Biochemist: The target is a Caligidae protein annotated as collagen type VIII alpha 2 (Falco peregrinus), possibly just one domain of it.

Its sequence: MYHHLQFLLFICFSLFNGSSPESSTEIKEISSNIKKLTDTFVGSCSSSKHDYLSLERRLTDLENRLNGHSPLGQTVFFNAYSSNALICDSGCNVTYTQTFGDSHSALDVQTGIFECPRSGHYFFQFHALVESGHEARVIILVNDVPTLYMYDKDHAKYNWRYSMISQSLIYAIHRGDKVVVRLHKGALKGGGSHAFTSFVGMLVQENDDGINKSKSPKSLFK

The starting nanobody: QVQLVESGGGSVQAGGSLRLSCAASGNISDDMLMGWFRQGPGKEREGVASIFQPMEFEYYTDSVKGRFTISQDNAKNTIYLQMNSLKPEDTAMYFCAGKDIGRGSFPRYSNMDYWGRGTQVTVSS

In silico complex, binder last:
């Protein structure tokens, strides 16, 4: 890849220096491997030395962002589960019995609170099994502002079936924002060796450019 | 197709109480978000309190927490706003509003589908 960019750079460098065929000879020494990249640049080589170096820098930056060494070092994720039953009539936080990963130790399993360690857009997903013969009403809250509801209020009519409730969102949050799942009312099934309750979150896109900031949610009303 | 009628407004001294009612009629959904909004003199309309009926979840703006209570009568399709410890800055036209929202939706007051005509609340100092 870099050989194609370097070949194009040498072609453009020769042209901008007012160069003789000898500068073109130096470009000939660059491997014909640049030809794949040259097809991308042929139509746009007009201020070509600066353009080539700029594109090479951007390609290197993009490659670094796509390689695992940057995303894995900067990403935020957690993966939490509960095998406990939970019954609640007036709102209680869902808590967790184990995690299979928490890259920044940002989820307190005892309180159920995820404190955002890095601003950006996050994917969140919650799953739970509704206890047979019960309802369940669950809310995902950011800074105590409800963002999602999931519920099965009619499940109590069907004591012979299981019902899974789930929801997911991509949501912009800021460092220090607190995300929690709350069982407003009802019952979630415990599973002994099976964890029927899960809460997963991961940073999808970090906001590095000082691009603001929708403010953290402060009110349903805005 | 849903009509909202407020009542219970009036004048009261600071520190007093009022109870607003909003009766809903027409083709009312089981998944109704209901709420109270207000507009003071020379101000923009603002949200006060809401209740999402399927969840029985109450939400309040910060300026009224601890003083106002929203409630509902499931049998009458009516919501109430109990307003205690009233202040002169609570003086406004109070509107009932409703939205039929799907499960898993984000409830936003800017997208309310139905509005009442309003009832005036005046708090004198």
């Amino acid at each position: 890849m870099y050989h194609h960019l370097q070949f194009l750079l040498f072609i453009c460098f020769s042209l901008f220096n007012g160069s003789s065929p000898e500068s073109s000879t130096e470009i000939k020494e660059i491997s014909s491997n640049i030809k794949k990249l040259t097809d991308t640049f042929v139509g746009s080589c007009s201020s070509s030395k600066h353009d080539y170096l700029s594109l090479e820098r951007r390609l290197t930056d993009l490659e670094n962002r796509l390689n695992g060494h940057s995303p894995l070092g900067q990403t935020v994720f957690f993966n939490a589960y509960s095998s406990n039953a939970l019954i609640c009539d007036s709102g209680c936080n869902v808590t967790y019995t184990q995690t299979f990963g928490d890259s920044h130790s940002a989820l307190d399993v005892q309180t159920g609170i995820f404190e955002c360690p890095r601003s950006g857009h996050y994917f969140f997903q919650f799953h739970a099994l509704v206890e047979s013969g019960h309802e369940a009403r669950v809310i995902i809250l950011v800074n105590d502002v409800p963002t999602l509801y999931m519920y099965d209020k009619d499940h109590a009519k069907y004591n012979w079936r299981y019902s899974m409730i789930s929801q997911s969102l991509i949501y912009a949050i800021h460092r220090g924002d607190k995300v929690v799942v709350r069982l407003h009312k009802g019952a979630l099934k415990g599973g002994g060796s099976h964890a029927f309750t899960s809460f997963v979150g991961m940073l999808v896109q970090e906001n590095d450019d000082g691009i603001n900031k929708s403010k953290s949610p402060k009110s349903l009303f805005k | 197709q849903v009509q909202l009628v407020e009542s219970g407004g009036g004048s009261v001294q600071a520190g007093g109480s009022l109870r607003l009612s909003c009766a809903a009629s027409g083709n009312i959904s089981d998944d109704m978000l209901m709420g109270w909004f207000r507009q003071g003199p020379g101000k923009e309309r603002e949200g006060v309190a809401s209740i999402f009926q399927p969840m029985e979840f109450e939400y309040y703006t910060d300026s009224v927490k601890g003083r106002f209570t929203i409630s509902q009568d499931n049998a009458k399709n009516t919501i109430y706003l109990q307003m205690n410890s009233l202040k002169p800055e609570d003086t406004a036209m109070y509107f009932c509003a409703g939205k039929d929202i799907g499960r898993g939706s984000f409830p936003r007051y800017s997208n309310m589908d139905y509005w009442g005509r309003g009832t005036q609340v005046t708090v004198s100092s």

Where is the site?

Structural biologist: Mainly on target strands bearing Arg137, Ile139, Tyr149, Tyr151 and His184, plus the tail around Phe221. Numbering is sequential along each chain, not an antibody scheme. Every structure and effect on binding here is computed rather than measured.

Biochemist: Each trial edits the best design so far, the template. What should P107V with Y109W do to binding?

Structural biologist: Probably strengthen it, so both enter the template. In the binder's CDR3, Val107 keeps proline's contact with target Tyr149 and adds a backbone hydrogen bond to Thr147, plausibly because valine has the amide hydrogen proline lacks. Tyr109 lies against target Phe221 and Lys222, whereas Trp109 only grazes Val145. Neither edit can take sole credit.

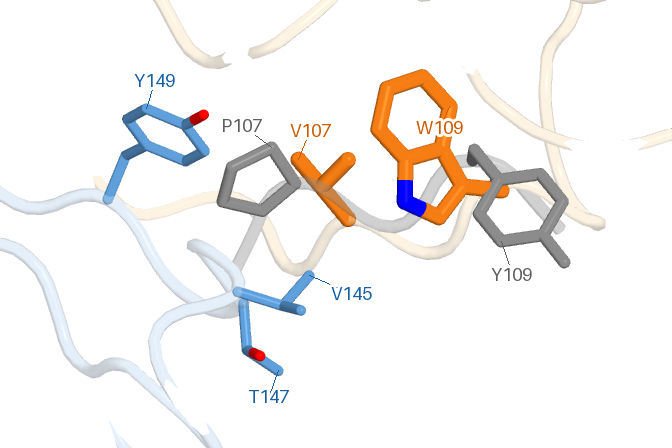
P107V and Y109W near target Val145, Thr147 and Tyr149, with old side chains gray, new ones orange and target residues blue. In every panel, a dashed line is a polar contact in that particular model; some don't hold up in repeat predictions, and the text doesn't count them.

Biochemist: Suppose F52R were present. Would this be a poorer binder?

Structural biologist: Yes, a far poorer one, by prediction. Phe52 in CDR2 rests on target Tyr149 and Tyr151, and a charge probably suits that aromatic patch badly. The variant has no reliable pose, so its contacts are unknown.

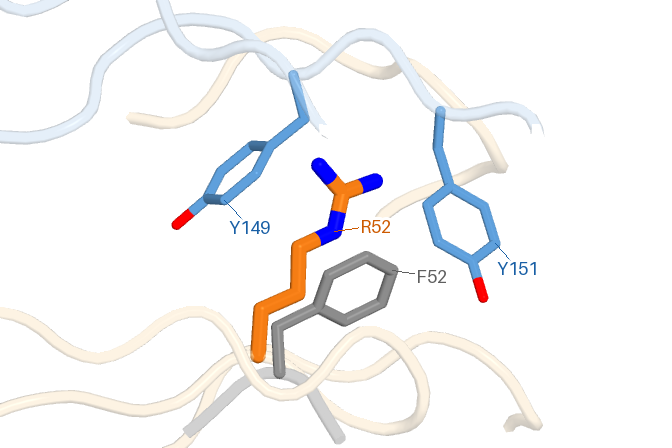
F52R beside target Tyr149 and Tyr151.

Biochemist: Is G104R with V107K an upgrade over the template?

Structural biologist: No, a large predicted downgrade, with no trustworthy pose. The CDR3 backbone bonds to target Gln167 through Gly104 and to Thr147 through Val107. Long, positive side chains may not fit so close to the strands.

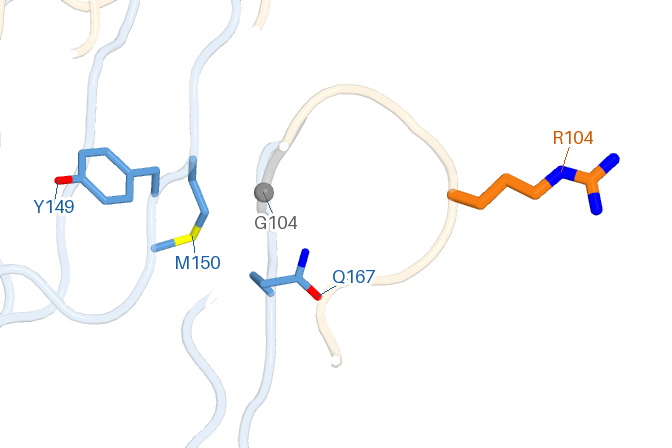
G104R, overlaid on the template's pose, near target Tyr149, Met150 and Gln167.

Biochemist: Would you classify E56S with S105T as affinity-enhancing, affinity-reducing or neutral?

Structural biologist: Strongly affinity-reducing, as modelled, and the pose is uncertain. Glu56 in CDR2 forms a salt bridge with target Arg137, which serine cannot replace. Ser105 in CDR3 pairs its backbone with target Tyr149, where threonine's branch might also interfere.

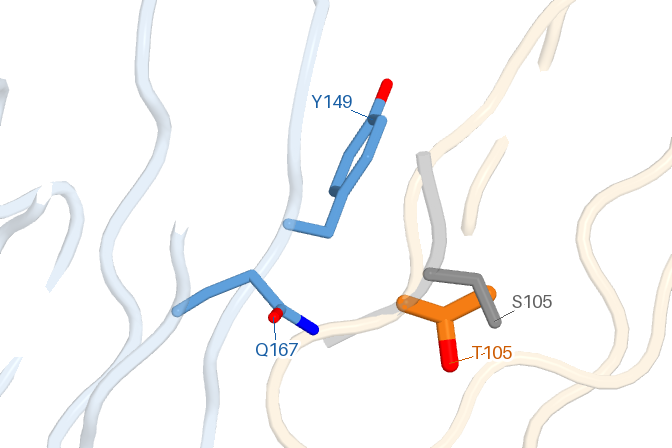
S105T near target Tyr149 and Gln167.

Biochemist: Is E56V alone bad news for binding?

Structural biologist: Yes, very bad news, the prediction says. Glu56 provides both that salt bridge and a backbone hydrogen bond to target His184. No dependable pose emerges, but this isolated edit suggests that the negative charge matters.

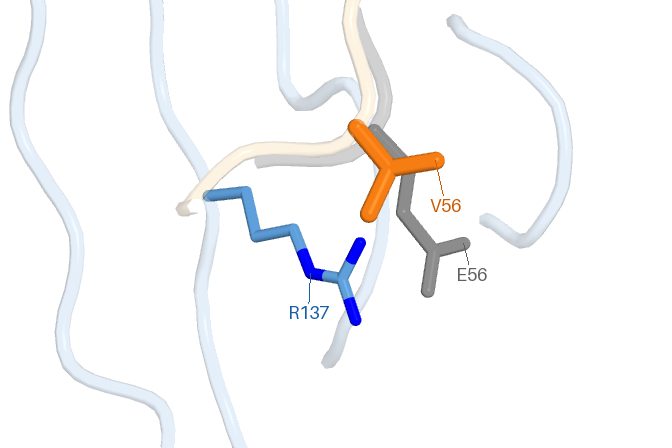
E56V, overlaid on the template's pose, beside target Arg137.

Biochemist: Should I prioritize L33F with G104D?

Structural biologist: No, predicted binding falls sharply. Leu33 in CDR1 touches target Tyr149, and phenylalanine may crowd it. Aspartate adds bulk and charge where Gly104 approaches target Gln167. With no settled pose, either could be responsible.

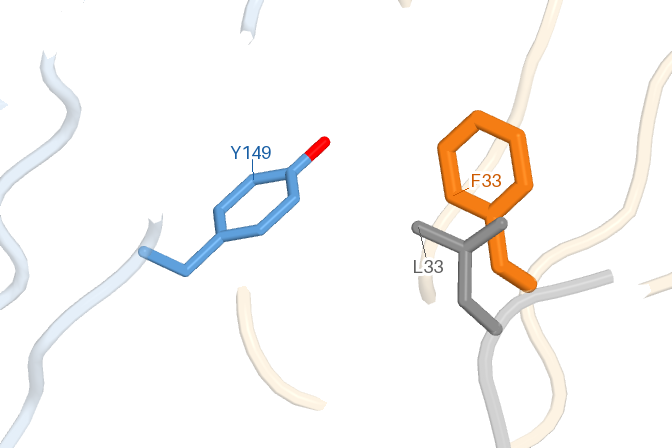
L33F beside target Tyr149.

Biochemist: What do you expect from F52M with F57I?

Structural biologist: Probably much weaker binding. In CDR2, Phe52 meets target Tyr149 and Tyr151, while Phe57 covers target Ile139, Pro146, Tyr149 and His184. The replacements are hydrophobic yet yield no reliable pose, suggesting that ring shape matters at one or both positions.

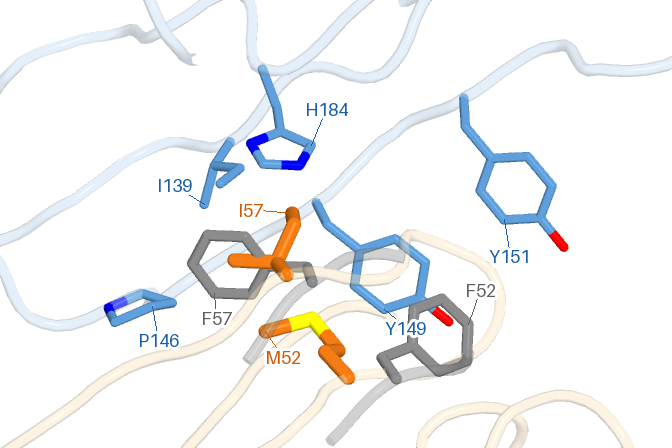
F52M and F57I among target Ile139, Pro146, Tyr149, Tyr151 and His184.

Biochemist: Suppose the edit were G104P. Would binding be poorer?

Structural biologist: Yes, far poorer in the model. Proline restricts the backbone and removes its amide hydrogen, so the loop may lose the shape that lets Gly104 bond to target Gln167. There is no firm pose to confirm that.

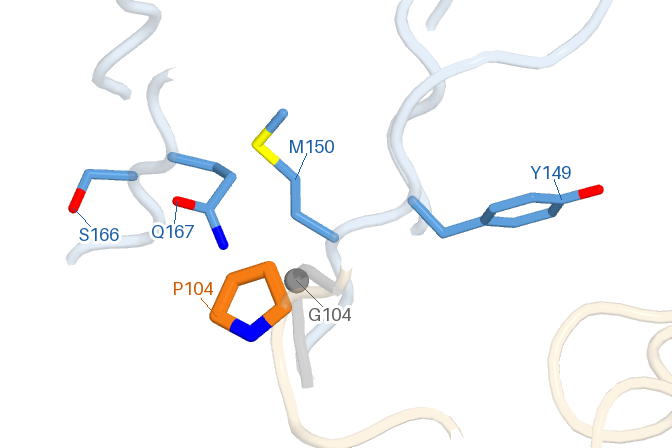
G104P near target Tyr149, Met150, Ser166 and Gln167.

Biochemist: Is F57T with G104Y an upgrade?

Structural biologist: No, a steep computed downgrade, without a credible pose. Threonine probably cannot cover target Ile139 and Pro146 as Phe57 does, and tyrosine puts a large ring where Gly104 has no side chain.

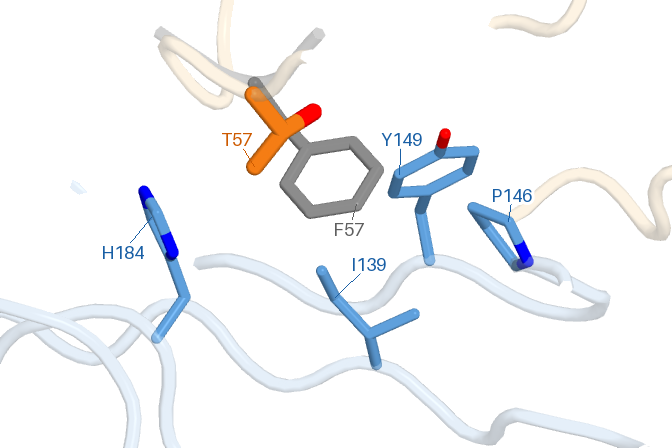
F57T near target Ile139, Pro146, Tyr149 and His184.

Biochemist: How would you classify I101L with V107P?

Structural biologist: Affinity-reducing by prediction, though less severely. Ile101 in CDR3 only brushes target Tyr149. Restoring Pro107 probably costs the backbone bond to target Thr147, but the pose is unresolved and this trial cannot separate the edits.

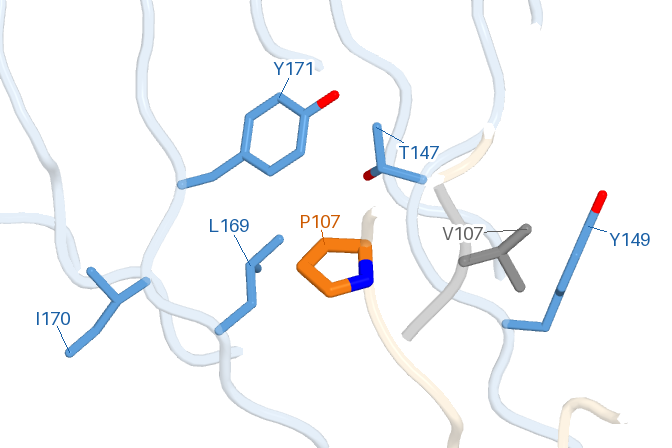
V107P near target Thr147, Tyr149, Leu169, Ile170 and Tyr171.

Biochemist: Is P54V with E56T bad news?

Structural biologist: Yes, expected binding drops a long way, and no clear pose remains. Pro54 in CDR2 sits against target Tyr151, its backbone bonding to Lys153. Valine may loosen that turn, while threonine lacks Glu56's charge for pairing with target Arg137.

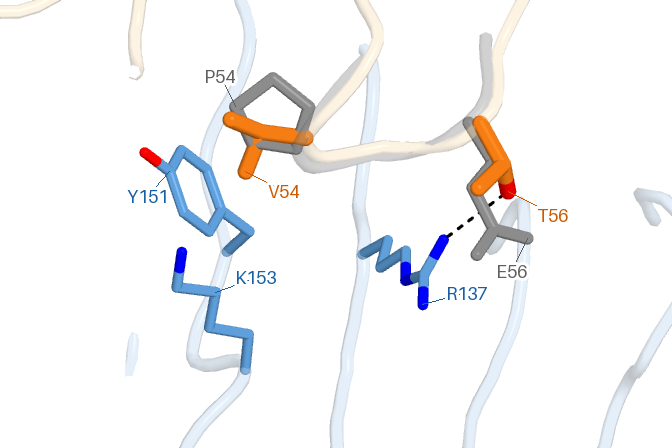
P54V and E56T near target Arg137, Tyr151 and Lys153.

Biochemist: Does Y59L with R103L deserve priority?

Structural biologist: No, computed binding falls steeply. Tyr59 in CDR2 lies along target Asp144, Val145 and Pro146, and Arg103 in CDR3 leans on target Tyr151. Leucine may lack the reach in either place, though the variant cannot be reliably positioned.

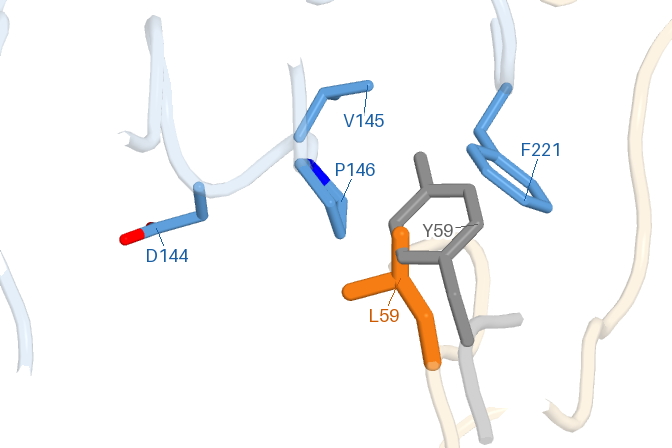
Y59L near target Asp144, Val145, Pro146 and Phe221.

Biochemist: What would M55N with G104M do to binding?

Structural biologist: Probably weaken it greatly. Met55 in CDR2 nestles among target Arg137, Ile139, Tyr149 and Tyr151, a space that short, polar asparagine would likely fill poorly. Gly104 is lost too, and no convincing pose helps divide the blame.

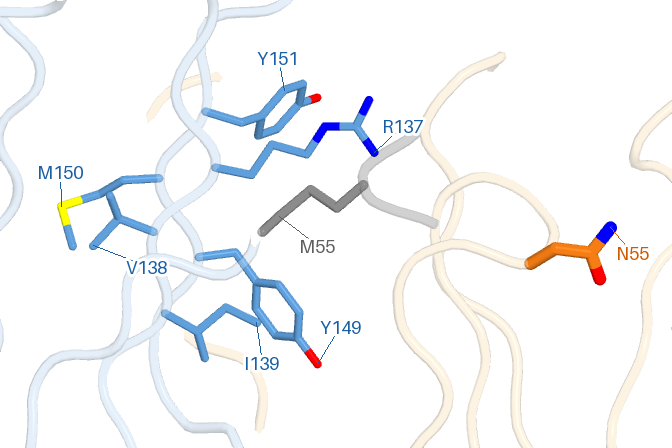
M55N, overlaid on the template's pose, among target Arg137, Ile139, Tyr149 and Tyr151.

Biochemist: With E56W and Y59W present, would the binder be poorer?

Structural biologist: Yes, predicted to be far poorer, with its placement uncertain. Trp56 cannot form the salt bridge to target Arg137, and Trp59 may be too bulky for tyrosine's place along target Asp144 to Pro146. The lost charge alone might suffice.

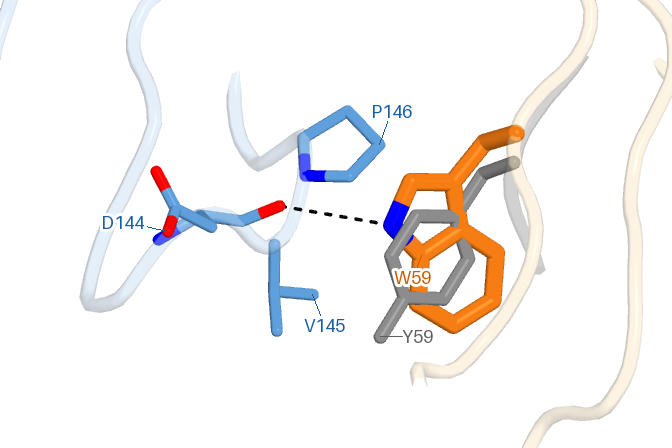
Y59W beside target Asp144, Val145 and Pro146.

Biochemist: Is F57Y an upgrade over the template?

Structural biologist: Yes, a large predicted upgrade, and it is carried forward. Tyr57 keeps phenylalanine's contacts with target Ile139, Pro146 and His184, but loses Tyr149. The ring survives, yet the added hydroxyl shows no hydrogen bond to the target, so the contacts don't explain the gain.

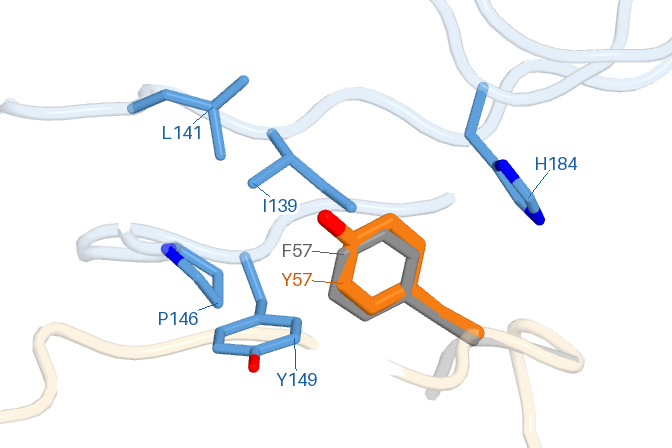
F57Y among target Ile139, Leu141, Pro146, Tyr149 and His184.

Biochemist: Is I101L with R108Y affinity-enhancing, affinity-reducing or neutral?

Structural biologist: Affinity-enhancing, as computed, so both join the template. Leu101 contacts target Tyr149, as isoleucine does. Also in CDR3, Arg108 has no steady partner, whereas Tyr108 rests on target Tyr171. That aromatic contact may help, though no variant isolates it.

The target's tail also shifts. Its Lys222 gains packing with framework Phe37 and a salt bridge with framework Glu44. Binder Gly47 switches its backbone bond from target Leu220 to Phe221, and binder Trp109 loses contact with Leu220.

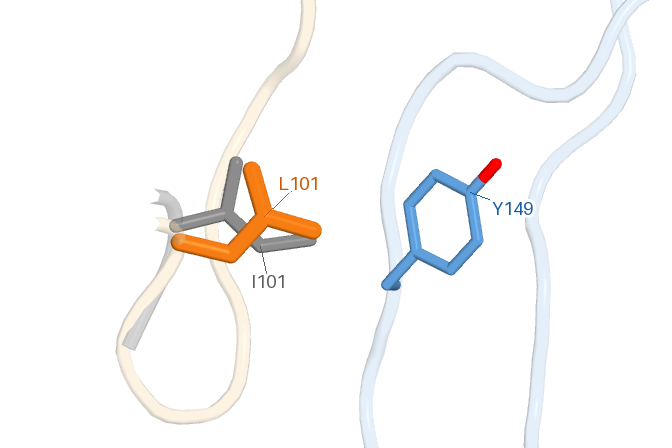
I101L beside target Tyr149.

Biochemist: Is F52W with Y57L bad news for binding?

Structural biologist: Yes, very bad by prediction, so the template stands. Tryptophan may overfill Phe52's place against target Tyr149 and Tyr151, while leucine removes the ring facing target Ile139, Pro146 and His184. Without a dependable pose, both remain inferences.

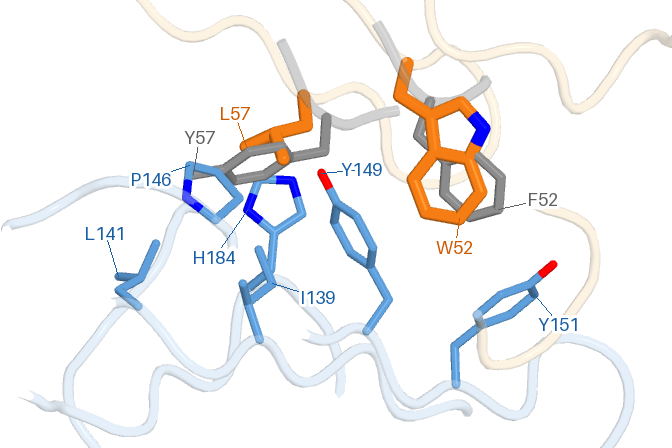
F52W and Y57L near target Ile139, Pro146, Tyr149, Tyr151 and His184.

Biochemist: Which design is best overall?

Structural biologist: The one carrying F57Y, I101L, P107V, R108Y and Y109W. It is predicted to bind far better than the start, with a confidently modelled interface.

Its sequence: QVQLVESGGGSVQAGGSLRLSCAASGNISDDMLMGWFRQGPGKEREGVASIFQPMEYEYYTDSVKGRFTISQDNAKNTIYLQMNSLKPEDTAMYFCAGKDLGRGSFVYWSNMDYWGRGTQVTVSS

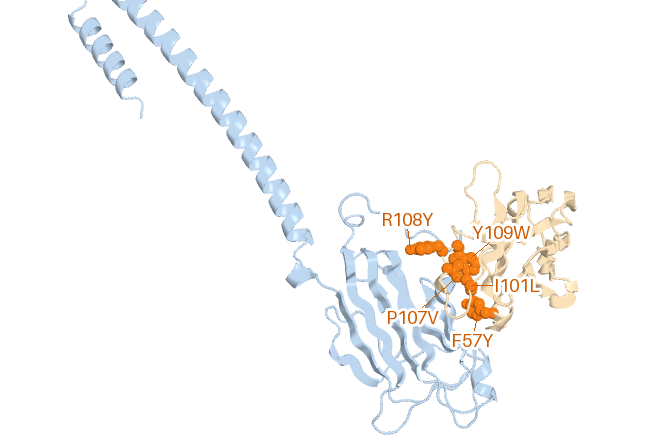
The final complex, with the target pale blue, the binder pale orange and side chains that differ from the start as orange spheres.

Biochemist: What does this target want from a binder?

Structural biologist: The predictions favor hydrophobic cover around target Tyr149 and Tyr151, supplied by binder Leu33, Phe52, Pro54, Met55 and Leu101. They favor an acidic Glu56 opposite target Arg137, tyrosine over phenylalanine at binder position 57, and keeping Tyr59 along target Pro146.

In CDR3, they favor a backbone that can pair with the target strand, Gly104 and Ser105 with Tyr149 and Val107 with Thr147. Aromatic side chains follow, with Phe106 and Tyr108 against target Tyr171, and Trp109 against target Phe221 in the final model.

The clearest things to avoid are arginine at binder position 52, valine at 56 and proline at 104, each predicted to be very costly alone. Other replacements of Glu56 or Gly104, and nonaromatic residues at 57, also look unfavorable, though that evidence comes only from paired edits.